The binder covered a surface of the Serratia lysozyme inhibitor LprI-like N-terminal domain-containing protein formed by an acidic helical face, an exposed tyrosine and a neighbouring polar loop. The starting design was a 72-residue minibinder that approached it with two helices. All structures and binding changes were computed, not measured.

Target: MKKYLLVLAVLPMFSFAAQSLDELKTDHPSMCQDIKQEDGYYGDMECAGRLLDDSETKLTTRVAQIRAELKKTHAGLYQDAFERDQQSWEAYRKNRCAYVAIGVDEQSNHYAYRIALCSASENYKRLATLKGEPSVS

Starting binder: MTRPERRAAFFLTRSRDYLRRFVREAAAAAERGEDAEALAAELRRLTDDYQRLLALVRKRHPHVLRAFLRSQ

A model of the two together, with the target as the first chain:
Amino acid sequence: MKKYLLVLAVLPMFSFAAQSLDELKTDHPSMCQDIKQEDGYYGDMECAGRLLDDSETKLTTRVAQIRAELKKTHAGLYQDAFERDQQSWEAYRKNRCAYVAIGVDEQSNHYAYRIALCSASENYKRLATLKGEPSVS
Amino acid sequence: MTRPERRAAFFLTRSRDYLRRFVREAAAAAERGEDAEALAAELRRLTDDYQRLLALVRKRHPHVLRAFLRSQ
């Protein structure tokens, strides 16, 4: 048996796990510092809501900057391709987060929490992906 | 309303509607003669969750709770 095959299998599994609230708080250390531990699950829901709002604002801003840059350069094919890419990503996020929340009653606050947490995580990943866009070289 | 206040109102509304749905489902099951003990236990759990949420919103955003209760 080849032990380097086992190492390769472990690495991809770690990369695909949905982020926890604690991991997001570590990535964004100022976001939830004032939330009291005694607030329990209510505090967790508030923290996830803050992360979602922050990530939505940052991502919306970044997308608008890319759109403006592509418009300024008169790169019509690039504009069309970016819009298709962004639409596909939005569909991905919706489907991904519905999958992450599978088995939770959609009318519950826990479902709303799970969706907010997943959406925030995916927004921050997309923001990182778009940091170098558009690539005009 | 601030964003935390809107979230608190959102959590209250969702919790209320979820509890109301379960009350209807439990009542329908009882009319069919189904075992009431498991349904009653779950109803107590959901009621407790809702009451804990009311208490936390009263503590953190009392005017949001007052507006919510007036709208009932």

The binder's first helix ran from target Asp53 and Glu46, past Tyr42 and Met45, to the Asp105–Ser108 loop. Its second helix lay against target Glu38, Asp39 and Tyr42. Each variant was built on and compared with the baseline, the best design so far.

## Variant 1: R21Y

The R21Y variant was predicted to bind far worse. In the first helix, Arg21 had formed a salt bridge with target Asp105 and a hydrogen bond to Gln107. Tyrosine kept only the packing against Gln107, suggesting that this loop favored a charged hydrogen-bond donor over a neutral ring.

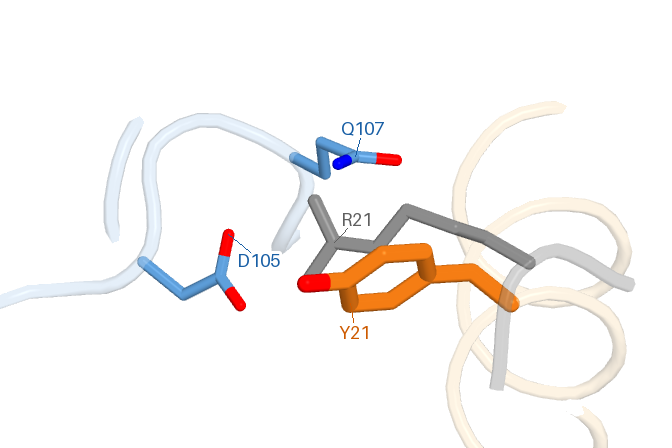
R21Y near target Asp105 and Gln107, with the old side chain gray, the new one orange and target residues blue. Throughout, dashed lines are the polar contacts of just the one model drawn; the description keeps to bonds found in a majority of the models.

## Variant 2: R7Y+Y18F+L56A+K59P

The binder bearing R7Y+Y18F+L56A+K59P fell far below the baseline in predicted binding. Tyr7 hydrogen-bonded to target Gly49 and Asp53 but lacked arginine's salt bridges to Glu46 and Asp53. Phe18 preserved the loop packing, while Ala56 lost contact with target Asp39. Pro59 gave up the salt bridge to target Glu38 and may have distorted the second helix. Lost charge pairing was a plausible cause, though no mutation was isolated.

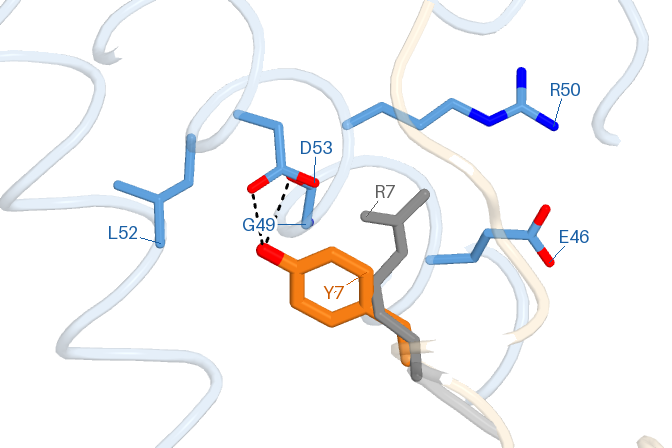
R7Y with target Glu46, Gly49, Arg50 and Asp53.

## Variant 3: R14H+R21Q+L53F+H61Y

Upon R14H+R21Q+L53F+H61Y, the complex was predicted to form far less readily, and no reliable binding mode emerged. Arg14 had hydrogen-bonded to the backbone of target Glu106, Gln107 and Ser108, a span probably beyond the shorter histidine. Gln21 removed the charge facing target Asp105, while Phe53 and Tyr61 added bulk near target Tyr42.

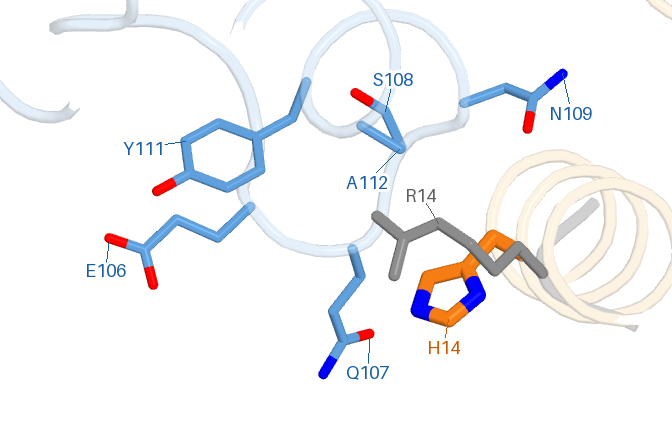
R14H beside target Glu106, Gln107 and Ser108.

## Variant 4: P4F+R7E+F11Y+R60H

P4F+R7E+F11Y+R60H was a large loss for predicted binding and left the binder's placement uncertain. Arg7 and Arg60 had both paired with target carboxylates, which glutamate would repel and histidine would match poorly. Phe4 added bulk near target Glu46. Tyr11 introduced a hydroxyl where Phe11 had nestled against target Tyr42, Met45 and Asn109.

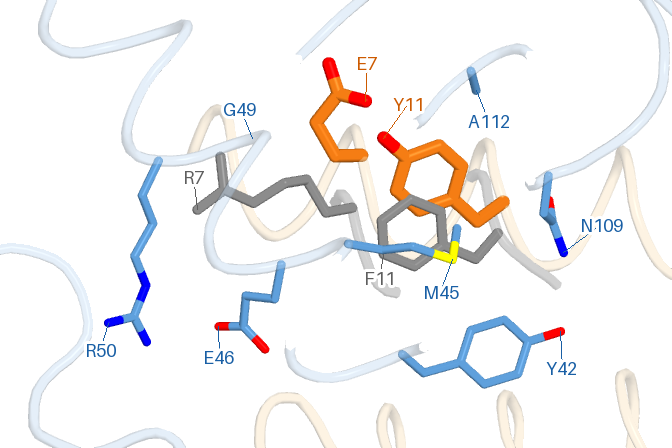
F11Y and R7E with target Tyr42, Met45, Glu46 and Asn109.

## Variant 5: A8D+F11E+R14E+L56H

The A8D+F11E+R14E+L56H variant bound far worse in the model, without a dependable pose. It replaced the aromatic packing of Phe11 and the loop hydrogen bonding of Arg14 with carboxylates, added another at position 8, and made position 56 polar beside target Tyr42. Negative charge probably suited this acidic surface poorly.

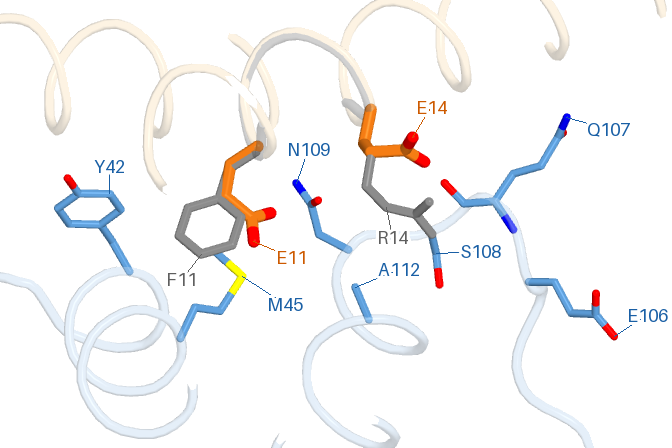
R14E and F11E laid onto the baseline pose, near target Tyr42, Met45 and Glu106–Asn109.

## Variant 6: R7V

The binder bearing R7V was predicted to underperform the baseline by a wide margin and could not be placed with confidence. Short, uncharged valine could not reproduce the salt bridges to target Glu46 and Asp53. This single mutation implied that Arg7 was an anchor, despite its proximity to the like charge of target Arg50.

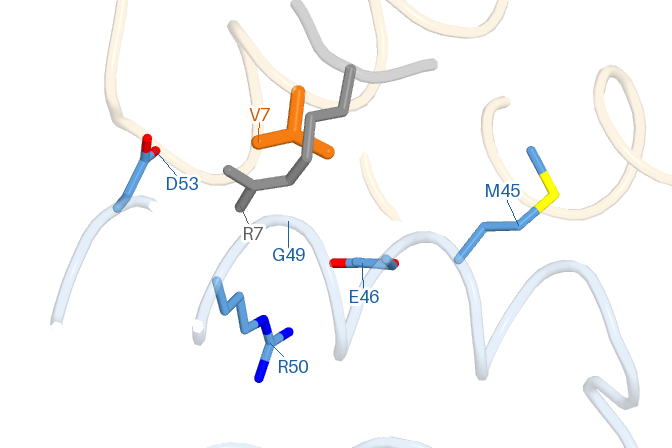
R7V with target Glu46, Arg50 and Asp53.

## Variant 7: L53I

Upon L53I, the modelled complex formed about as readily, and the baseline stood. Leu53 had rested on target Tyr42, whereas isoleucine only grazed Met45 and Asn109. Binder Val57 took up packing against Tyr42, perhaps compensating within the second helix.

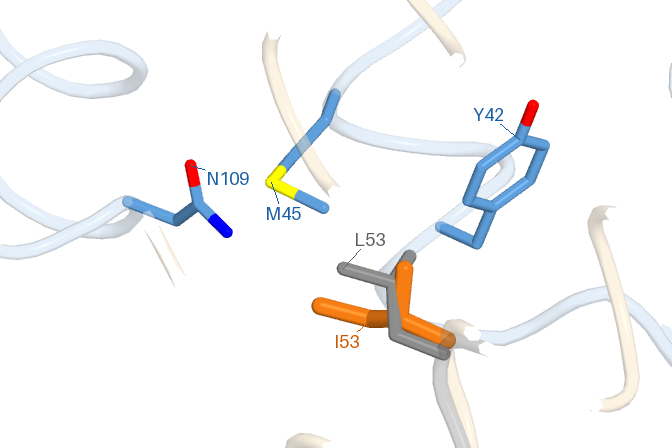
L53I near target Tyr42, Met45 and Asn109.

## Variant 8: H61V

H61V was a loss for predicted binding. In the loop after the second helix, histidine and valine each made only marginal contact with target Tyr42, so the contacts did not explain the decline.

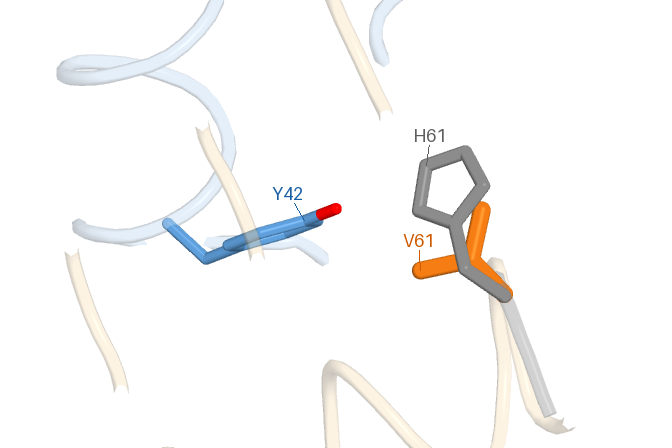
H61V beside target Tyr42.

## Variant 9: L54K

The L54K variant was predicted to bind better and became the baseline. Neither side chain at this second-helix position made steady contact with the target. Binder Val57 gained packing against target Tyr42, but had also done so with the neutral L53I. A lysine may have suited the exposed position or the target's acidity, although the contacts gave no clear explanation.

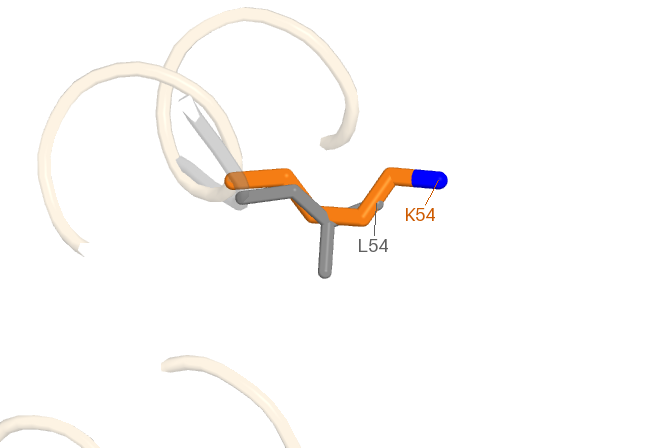
L54K, with no target residue close enough to be drawn.

## Variant 10: P4S+F22G+E25R+L56A

The binder bearing P4S+F22G+E25R+L56A outperformed the baseline in predicted binding, and all four mutations were carried forward. Ser4 hydrogen-bonded to target Glu46, against which proline had merely packed. Ala56 still touched target Tyr42 but no longer Asp39, and positions 22 and 25 remained off the interface.

Nearby, binder Arg60 exchanged its salt bridge with target Glu38 for a hydrogen bond to the Asp34 backbone, and binder His61 gained a hydrogen bond to Tyr42. The smaller Ala56 may have let the second helix settle differently, but no single mutation could be credited.

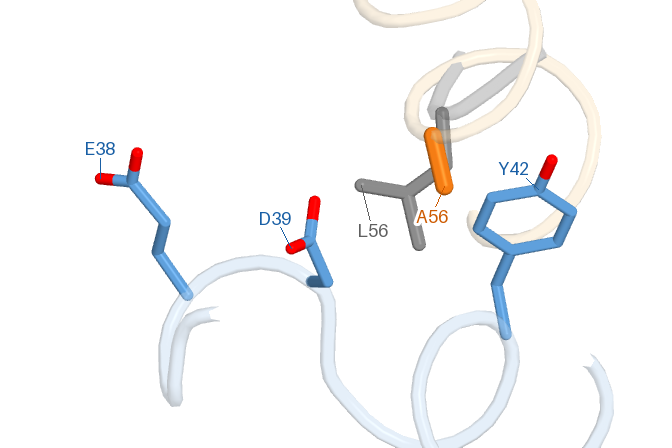
L56A with target Glu38, Asp39 and Tyr42.

## Variant 11: R3K+T13V+R14V+S15Q

Upon R3K+T13V+R14V+S15Q, the complex was expected to form less readily. Lys3 lost the salt bridge to target Asp53, and position 13 stayed out of contact. Val14 packed against target Ser108 and Asn109 without arginine's backbone hydrogen bonds, and binder Arg21 lost its pairing with Asp105. A new hydrogen bond from Gln15 to target Asn109 apparently did not offset these losses.

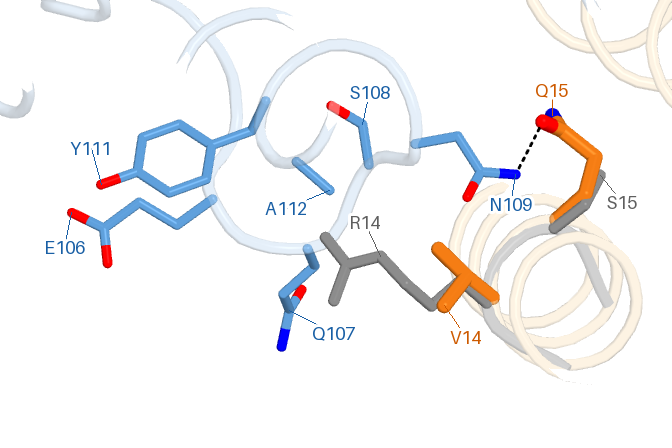
R14V and S15Q beside target Glu106–Asn109.

## Variant 12: A8V+Y18H+R25A+R60Q

A8V+Y18H+R25A+R60Q was a large loss for computed binding, with no trustworthy pose. Tyr18 had lain along the target loop and, in this baseline, hydrogen-bonded to Asp105, which histidine might not reach. Gln60 removed the charge paired with target Asp39, and Val8 may have crowded Tyr42. Arg25 had made no steady contact.

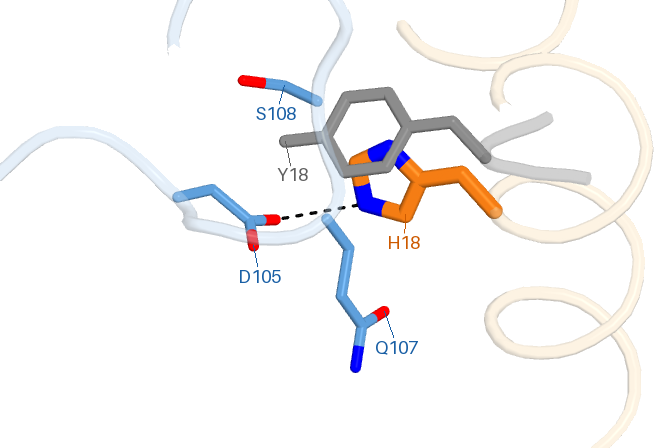
Y18H with target Asp105, Gln107 and Ser108.

## Variant 13: A8I+F11N+R14Y+R60E

The A8I+F11N+R14Y+R60E variant was predicted to bind far worse, and its position was unresolved. Ile8 added bulk at target Tyr42, Asn11 removed the ring against Met45, and Tyr14 lacked arginine's array of hydrogen-bond donors. Glu60 reversed the charge facing target Asp39. Any of these could have contributed.

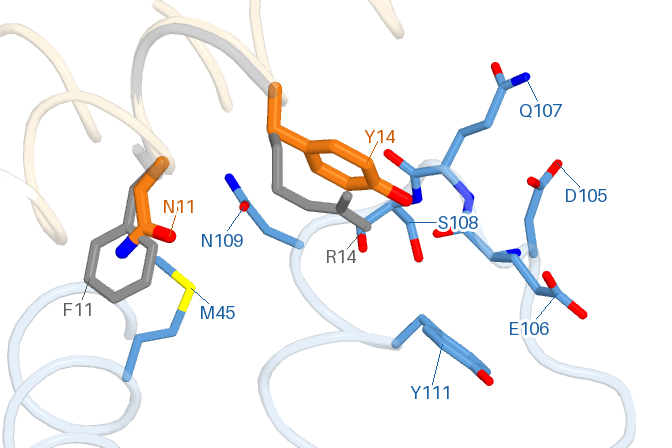
R14Y and F11N laid onto the baseline pose, near target Met45 and Asp105–Asn109.

## Variant 14: R14V

The binder bearing R14V fell far short of the baseline in predicted binding and had no reliable pose. Valine's side chain cannot donate hydrogen bonds to the target's Glu106–Ser108 backbone, so this isolated mutation pointed to Arg14 as another anchor. The milder decline in variant 11 suggested that its other mutations, possibly S15Q, had partly compensated.

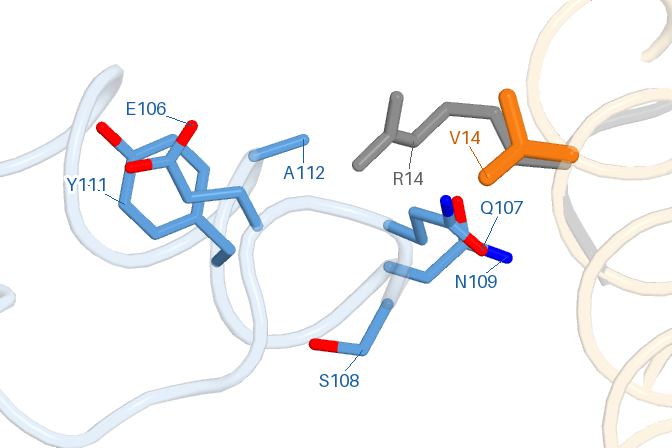
R14V laid onto the baseline pose, beside target Glu106–Asn109.

## Variant 15: S4P+A8P+R14A+A56L

Upon S4P+A8P+R14A+A56L, the modelled complex formed far less readily, with no well-defined arrangement. Ala14 removed the same loop hydrogen bonds, which may have been sufficient. The reversions also removed the hydroxyl facing target Glu46 and restored bulk near Tyr42, while Pro8 probably strained the first helix.

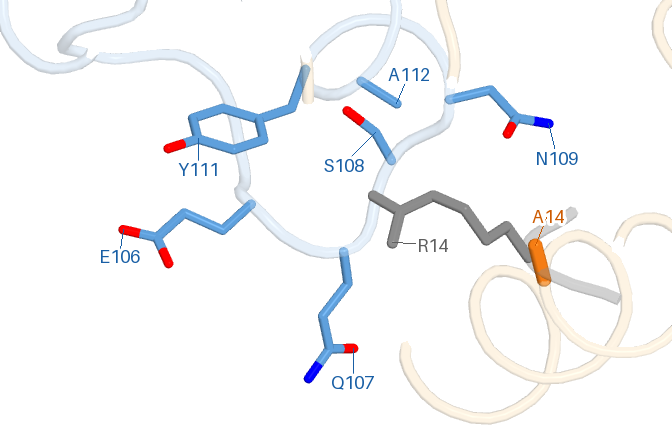
R14A laid onto the baseline pose, beside target Glu106–Asn109.

## Variant 16: K59R

K59R was about neutral for predicted binding and was not kept. Lys59 had formed a salt bridge with target Glu38, whereas arginine hydrogen-bonded to that residue's backbone. The exchange preserved both a positive charge and a polar contact, which may explain the tolerance.

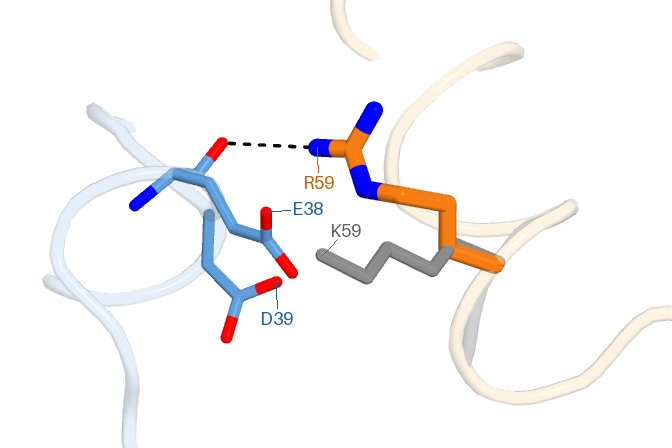
K59R with target Glu38 and Asp39.

## Final design and the target's preferences

The best design was variant 10, carrying P4S+F22G+E25R+L54K+L56A. It was predicted to bind far better than the start, with a confidently modelled interface.

Final binder: MTRSERRAAFFLTRSRDYLRRGVRRAAAAAERGEDAEALAAELRRLTDDYQRLKAAVRKRHPHVLRAFLRSQ

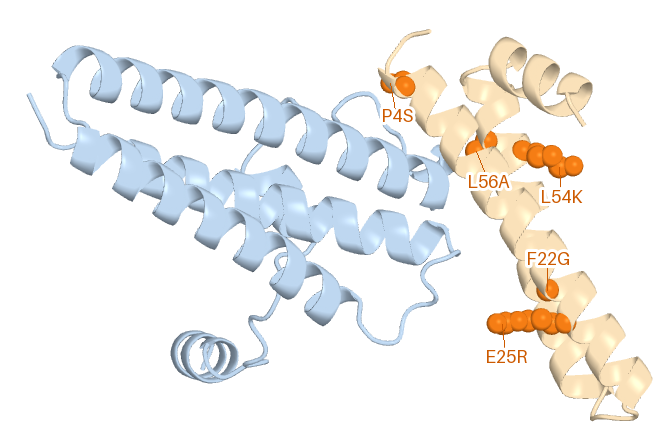
The final complex, with the target pale blue, the binder pale orange and side chains that differ from the start as orange spheres.

The predictions favored long, positively charged hydrogen-bond donors along the binder's first helix. Single mutations supported Arg7 against target Glu46 and Asp53, Arg14 against the Glu106–Ser108 backbone, and Arg21 against Asp105 and Gln107. They also favored His61 near target Tyr42 and Lys54 away from the interface, while tolerating isoleucine at 53 and arginine at 59.

Evidence from combined mutations was less direct. It favored keeping Phe11 on target Tyr42 and Met45, Tyr18 along the loop, Arg3 at Asp53 and Arg60 at Asp39. It was also consistent with a hydroxyl at binder position 4 and small side chains at 8 and 56. The predictions argued against replacing the anchoring arginines and, more tentatively, against acidic residues facing the target or prolines in the middle of the binding helices.